A leucine lies at the heart of this site, on a target helix where three side chains of the starting binder converge. The target is a transcriptional repressor from Candidatus Stercoripulliclostridium, and the binder is a 63-residue minibinder. All structures and binding outcomes here are computed, not measured.

Target sequence: MRNTVQRDLIYKVVCDSSDHPAAETVYARARAVMPNISLGTVYRNLKLLVSLGKVREIPLASGGSRFDKTVMAHAHFRCRVCGEVTDAEVNSIDALAEELRSGSGFEAESTEVMFTGICLKCRAKEKKAV

Starting binder: SEAAEFRRLMIQVRYFDLAREARENGEEVDTSDFTAAEIEDAERYPGGYAEIKRLFEEMLARQ

Modelled complex:
């Protein structure tokens, strides 16, 4: 209750961010509005927002998490060279859930898809570095 | 590495933020997200929280 203003700010920062920010990025952006907000508060509120279904947490194999305003299942692509995480437009996500249901009878409540590879920018740099 | 140092400082800042806020509220510190080694490293860091925070902020500004 006392932290509703802080939580609303953190939620707005995530919603206004298109780059799937890490917690420290959310912290840096939140301080522009609320200079006294702590990193600990940012972490707690991000975890709360995830538990409430308002924000989606994208855990990374390298450690840490990214946060996404879009809670509907969709795919991401992570570049293993530069670390950027972008939305991946994959039309078959619903088809994967249907395949699971029709094959096994399992009804998925959520689907998470993460592709890992080398992004177009890094692949272009690799070609030039022949 | 600089990335590993930044992550270490970030963990230490998080710990001190939680400890301070718990003390201010008369509550126990929730340490479930920290290893004993991480807590010890934070508490023994030369220069304490002020130095940790200063270094963290400098590295954050470079992100």
């Amino acid at each position: 209750m006392r932290n509703t203003v802080q939580r609303d700010l953190i939620y707005k920062v995530v919603c206004d961010s298109s780059d799937h920010p890490a917690a420290e990025t959310v912290y840096a952006r939140a301080r522009a509005v609320m200079p006294n907000i702590s990193l600990g508060t940012v972490y707690r509120n991000l975890k709360l927002l995830v538990s409430l279904g308002k924000v989606r947490e994208i855990p990374l194999a390298s450690g840490g998490s990214r946060f996404d305003k879009t809670v509907m299942a969709h795919a991401h692509f992570r570049c293993r060279v530069c670390g950027e995480v972008t939305d991946a437009e994959v039309n078959s996500i619903d088809a994967l859930a249907e395949e699971l249901r029709s094959g096994s009878g399992f009804e998925a409540e959520s689907t998470e898809v993460m592709f890992t590879g080398i992004c177009l920018k890094c692949r272009a740099k690799e070609k030039k570095a022949v | 590495s600089e990335a590993a140092e930044f992550r270490r400082l970030m963990i230490q800042v998080r710990y001190f933020d939680l400890a301070r806020e718990a003390r201010e509220n008369g509550e126990e510190v929730d340490t479930s997200d920290f290893t004993a080694a991480e807590i010890e490293d934070a508490e023994r860091y030369p220069g304490g929280y002020a130095e940790i925070k200063r270094l963290f902020e400098e590295m954050l500004a470079r992100q």

That leucine is the target's Leu39, met by binder Val13 and Arg14 from helix 1 and Phe56 from helix 3. Each trial makes substitutions in the template, the best binder so far, and only an improvement replaces it.

## Trial 1

What would you expect F56D/L60F to do to binding?

Result: Weaken it, the prediction says. In the template, Phe56 rests against target Tyr27 and Leu39, and Leu60 against target Glu24 and Tyr27. The variant has no reliable bound arrangement. Putting a charge against that hydrophobic surface is plausibly costly, though neither substitution is tested alone.

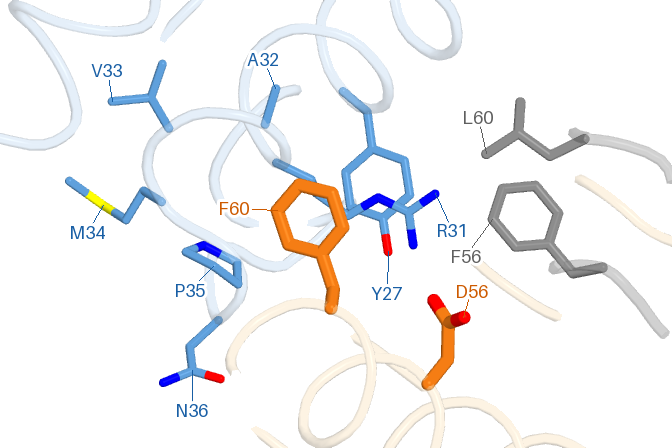
F56D/L60F overlaid on the template's pose near target Tyr27 and Arg31, with old side chains gray, new ones orange and target residues blue. Dashes in these pictures mark polar contacts in a single prediction; some don't hold up in repeat predictions, and the text doesn't count them.

## Trial 2

Is binding enhanced by K53V?

Result: No, predicted binding is diminished. Binder Lys53, on helix 3, only grazes target Tyr27, and the variant cannot be placed with confidence. So slight a contact does not explain the loss.

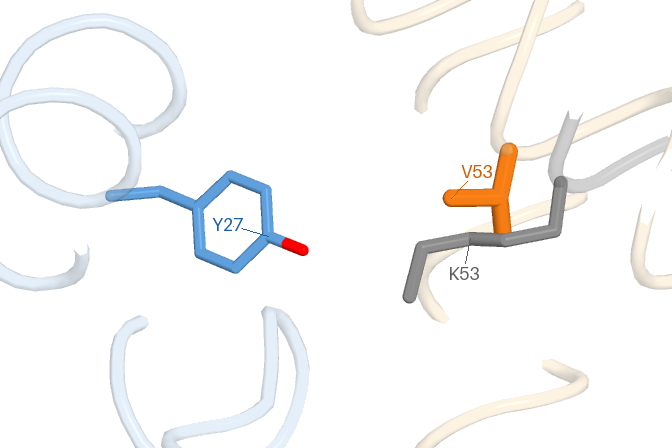
K53V beside target Tyr27.

## Trial 3

Would E21G/E57Q make a stronger or a weaker candidate?

Result: Weaker, as modelled. Binder Glu21, on helix 1, hydrogen-bonds to target Ser38 and Thr41 and pairs with Arg44. Binder Glu57, on helix 3, hydrogen-bonds to target Tyr27 and pairs with Arg31. The variant's placement is uncertain, perhaps because both salt bridges lose their negative partner.

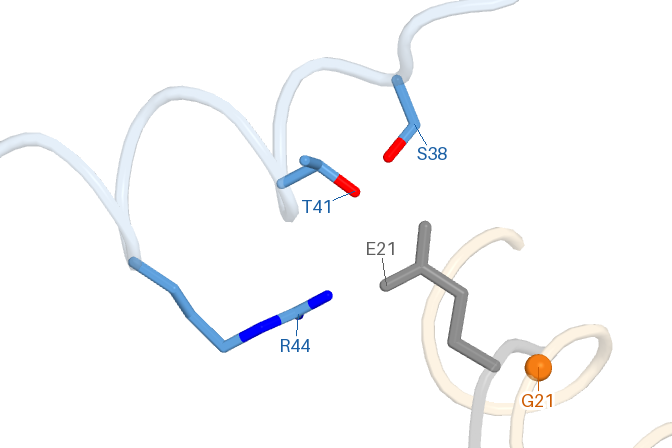
E21G with target Ser38, Thr41 and Arg44.

## Trial 4

Does E57D compromise binding relative to the template?

Result: No, predicted binding roughly matches it. The shorter aspartate keeps the salt bridge to target Arg31 but loses the hydrogen bond to Tyr27, while binder Lys53 now lies near the like-charged Arg31. Charge may matter more than reach here. The template keeps Glu57.

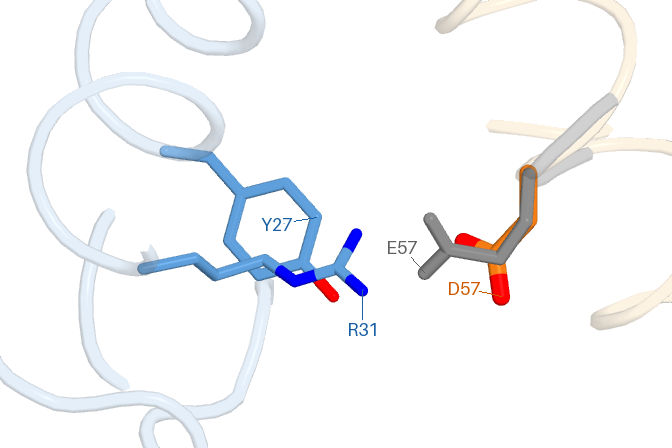
E57D with target Tyr27 and Arg31.

## Trial 5

Does M10E strengthen binding?

Result: No, computed binding gets weaker. Binder Met10, on helix 1, lies against target Glu24. A glutamate would set two negative charges side by side, which may be why no dependable pose emerges.

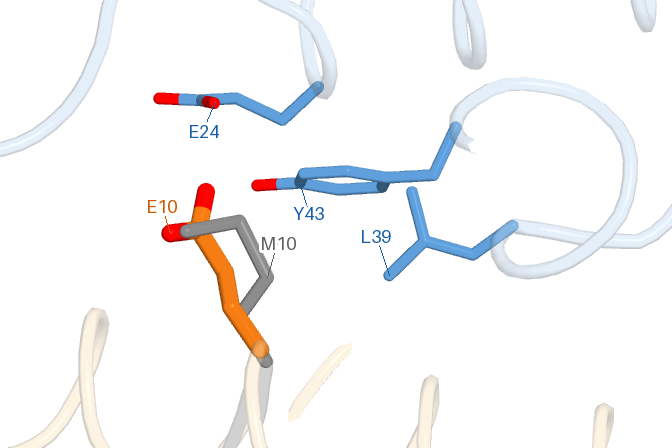
M10E overlaid on the template's pose near target Glu24, Leu39 and Tyr43.

## Trial 6

What, if anything, should E21G/K53N do to binding?

Result: It is predicted to weaken it. Glycine cannot make the side-chain bonds to target Ser38, Thr41 and Arg44, and may loosen helix 1. The variant's position is unresolved, and replacing binder Lys53 could also contribute.

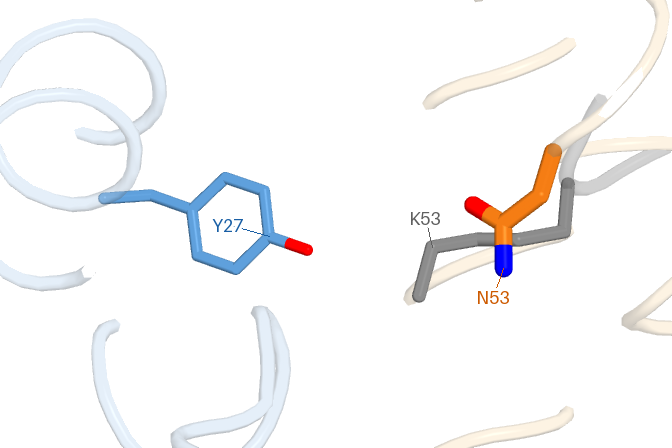
K53N overlaid on the template's pose beside target Tyr27.

## Trial 7

Is binding enhanced by M10S/Q12M?

Result: Yes, greatly enhanced in the prediction, and this becomes the template. Where methionine only touched target Glu24, binder Ser10 also hydrogen-bonds to it, and binder Phe56 now reaches it too. A small hydroxyl seems well suited to that carboxylate. Binder position 12 makes no lasting contact before or after, but its contribution cannot be separated.

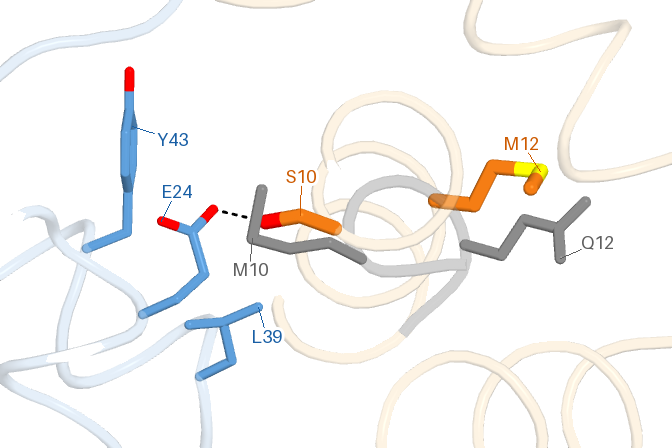
M10S/Q12M with target Glu24, Leu39 and Tyr43.

## Trial 8

Would S10E/M12L be a stronger or a weaker candidate?

Result: Much weaker, by prediction. The serine that bonds to target Glu24 gives way to a like charge, and no convincing complex forms. Repulsion would fit trial 5 as well, although binder Met12, outside the interface, also changes.

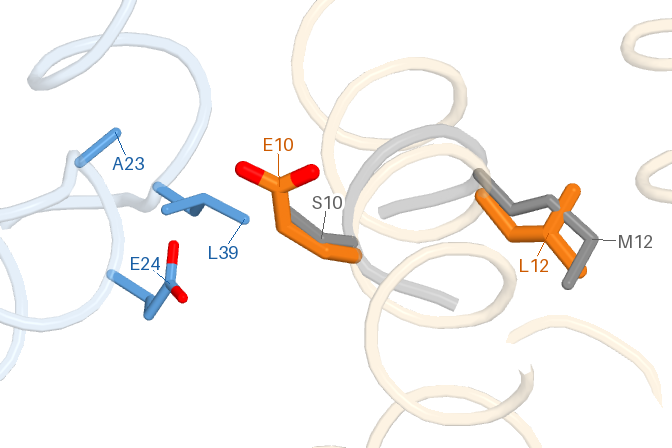
S10E/M12L with target Ala23, Glu24 and Leu39.

## Trial 9

Does S10H/R14A compromise binding?

Result: Yes, modelled binding suffers badly. Binder His10 still hydrogen-bonds to target Glu24 and now touches Leu39. Binder Ala14 still meets target Leu39 and Tyr43 but lacks arginine's hydrogen bond to Tyr43. Binder Leu18 and Asp33 gain contact with target Gly40 and Tyr43, respectively. Histidine may be too bulky or alanine too small, but the contacts hardly explain so large a drop.

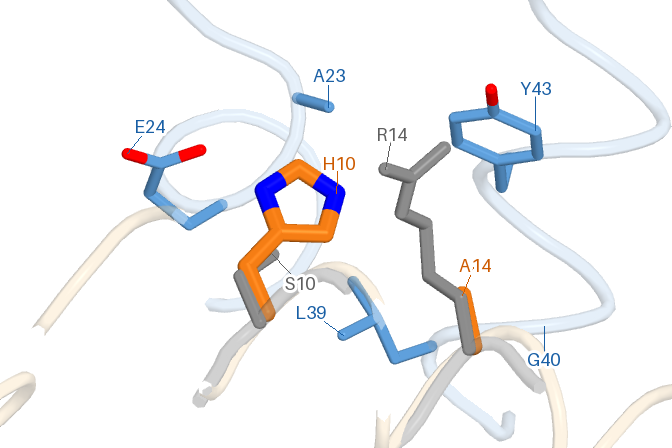
S10H/R14A with target Glu24, Leu39 and Tyr43.

## Trial 10

Does F16L strengthen binding?

Result: Yes, predicted binding strengthens, and Leu16 joins the template. Neither side chain at this helix 1 position holds the target, so the effect is presumably indirect. Binder Arg14 gains a salt bridge to target Glu24, and binder Leu18 settles against target Gly40 and Tyr43, while binder Leu60 leaves Glu24.

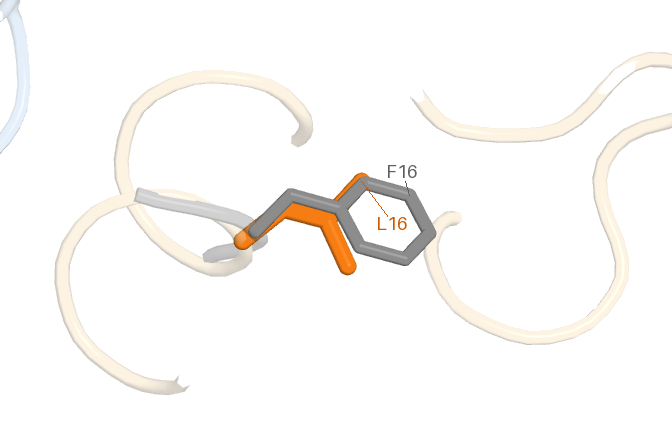
F16L, with no target residue near enough to draw.

## Trial 11

How would you expect R14F to affect binding?

Result: Computed binding weakens. Phenylalanine keeps contact with target Tyr43 but gives up Leu39 and the salt bridge to Glu24, and binder Leu18 parts from target Arg44. A rigid ring may follow this surface less well than a flexible chain.

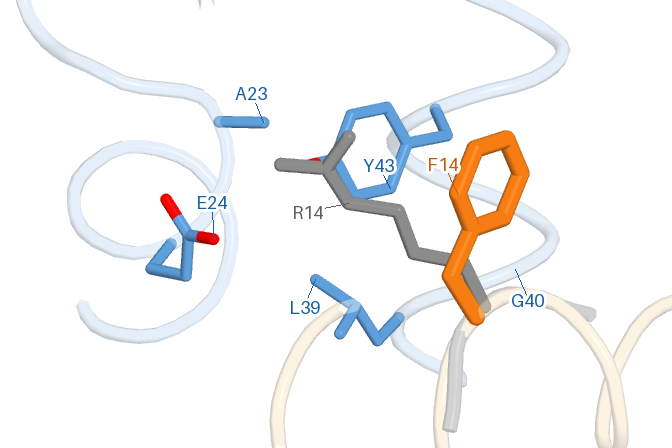
R14F with target Glu24, Leu39 and Tyr43.

## Trial 12

Is binding enhanced by D17S/L18Y?

Result: No, it is sharply diminished in the model. On helix 1, binder Asp17 hydrogen-bonds to the backbone of target Leu39 and Gly40, whereas serine merely brushes them. A carboxylate suits the exposed amides at a helix's start, so this loss probably matters. Binder Tyr18 also lacks leucine's contact with target Tyr43, though it keeps Gly40 and Arg44. Binder Arg14 loses its bridge to target Glu24, and binder Asp33 its hold on Tyr43.

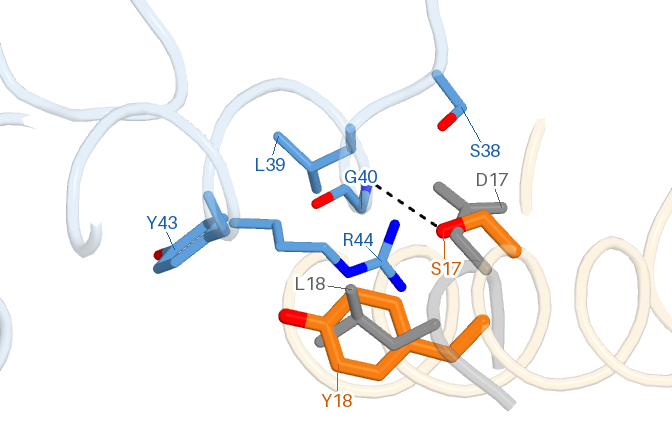
D17S/L18Y with target Ser38, Leu39, Gly40, Tyr43 and Arg44.

## Trial 13

Is R7Q/E21Q a stronger or a weaker candidate?

Result: Far weaker, as predicted. In the template, Arg7 on helix 1 leans on target Gly63, and Glu21 hydrogen-bonds to target Ser38 and Thr41. The variant has no trustworthy pose. A neutral amide may accept those bonds less well, but either substitution could be responsible.

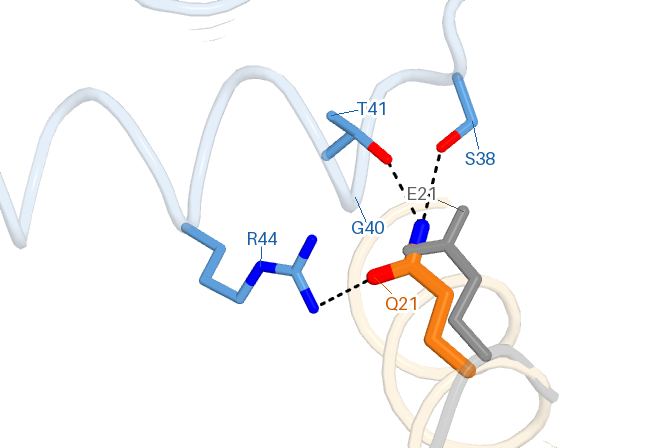
E21Q with target Ser38, Thr41 and Arg44.

## Trial 14

Does L18F/L60I compromise binding?

Result: Yes, it is expected to. Binder Phe18 keeps leucine's contacts with target Gly40, Tyr43 and Arg44, while binder Ile60 trades target Tyr27 for Glu24. Binder Arg7, Arg14 and Asp17 lose links to target Gly63, Glu24 and Ser38, respectively, suggesting that the new shapes shift helix 1.

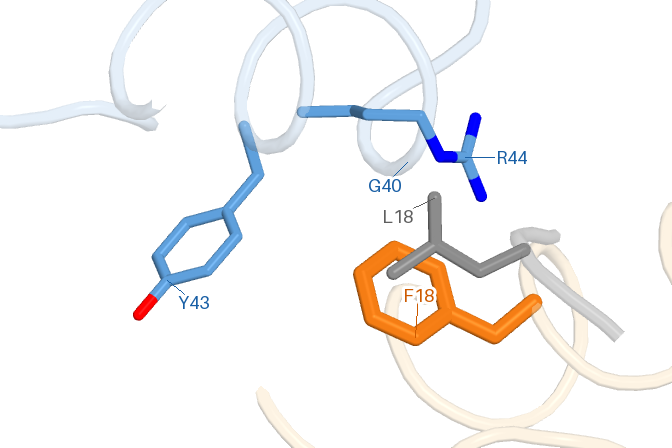
L18F with target Gly40, Tyr43 and Arg44.

## Trial 15

Does R7P/E57K strengthen binding?

Result: No, predicted binding gets far weaker. Proline removes the side chain touching target Gly63 and tends to disrupt helices. Lysine puts a positive charge where glutamate engaged target Tyr27 and Arg31. Either could explain why the variant finds no clear seat.

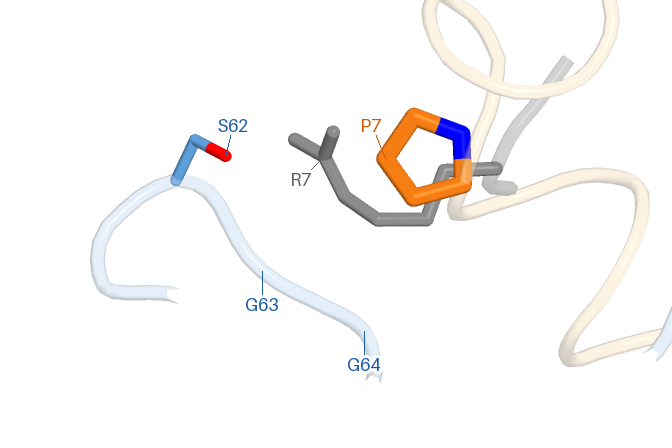
R7P overlaid on the template's pose near target Ser62, Gly63 and Gly64.

## Trial 16

What would you expect R14M/M59R to do to binding?

Result: Strengthen it greatly, according to the model, and both substitutions enter the template. Binder Met14 keeps contact with target Leu39 and Tyr43 without the salt bridge to Glu24, which binder Leu60 now touches again. A flexible, uncharged chain plausibly suits this hydrophobic patch. Binder position 59, on helix 3, has no persistent contact either way, yet may share the credit.

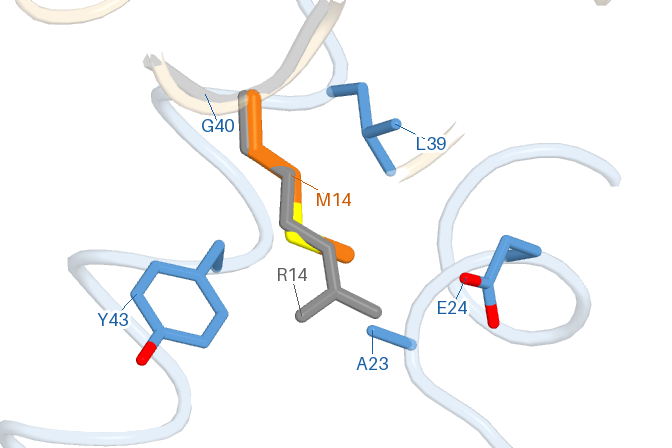
R14M with target Glu24, Leu39 and Tyr43.

## Trial 17

Is binding enhanced by R7T?

Result: No, modelled binding is diminished. Binder Arg7 reaches target Gly63, while threonine makes no stable contact, probably because it is too short.

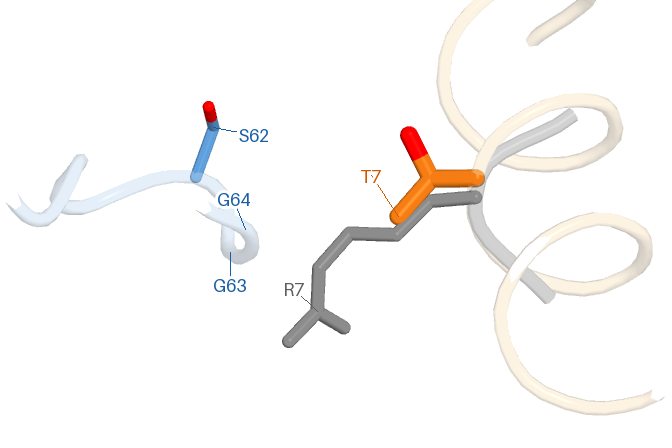
R7T with target Ser62, Gly63 and Gly64.

## Trial 18

Would M14V make a stronger or a weaker candidate?

Result: Neither, as its predicted binding is about equivalent. Valine, like methionine, sits against target Leu39 and Tyr43, suggesting that a shorter aliphatic chain suffices. The template keeps Met14.

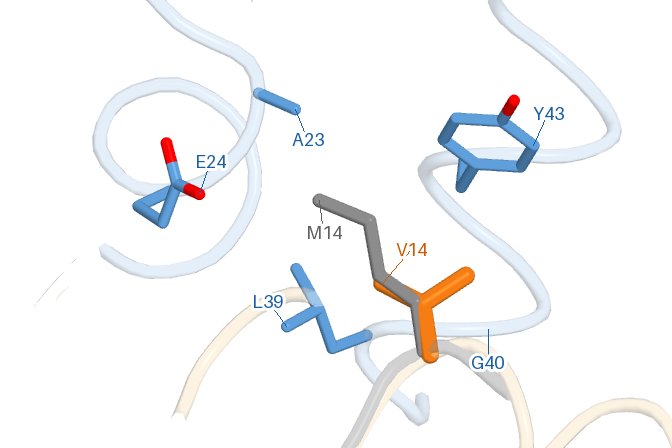
M14V with target Leu39 and Tyr43.

## What the target wants

The best design carries M10S/Q12M/R14M/F16L/M59R and is predicted to bind far better than the start, with a confidently modelled interface.

Final binder: SEAAEFRRLSIMVMYLDLAREARENGEEVDTSDFTAAEIEDAERYPGGYAEIKRLFEERLARQ

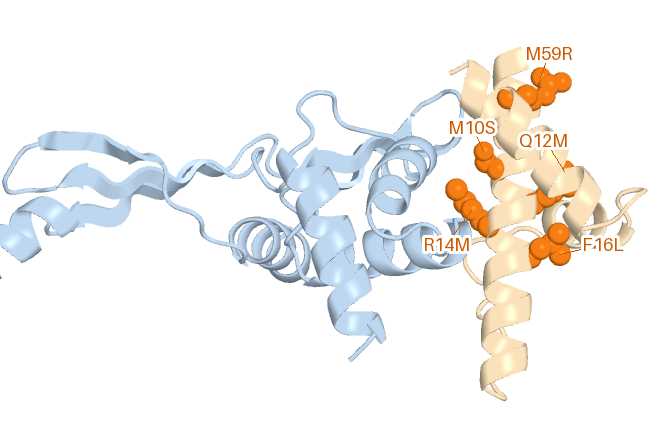
The final complex, with the target pale blue, the binder pale orange and side chains that differ from the start as orange spheres.

The predictions favor a hydrophobic center: binder Val13, Met14 and Phe56 around target Leu39, with binder Leu18 over target Gly40 and binder Leu60 against target Glu24 and Tyr27. At binder position 14, methionine and valine serve about equally, while phenylalanine fares worse than arginine.

Around that center they favor matched polar groups: binder Ser10 for target Glu24, Asp17 for the target's Leu39 and Gly40 backbone, Glu21 for target Ser38 and Thr41, and either acid at position 57 for target Arg31. The binder's long Arg7 reaches target Gly63, and its loop residue Asp33 bonds to target Tyr43. Binder Leu16 and Lys53 are preferred despite little or no direct contact.

They disfavor glutamate at binder position 10 and threonine at 7. On the less certain evidence of paired substitutions, they also argue against a charge at 56, aromatic rings at 18, proline in helix 1, and removing the acids at 17, 21 or 57.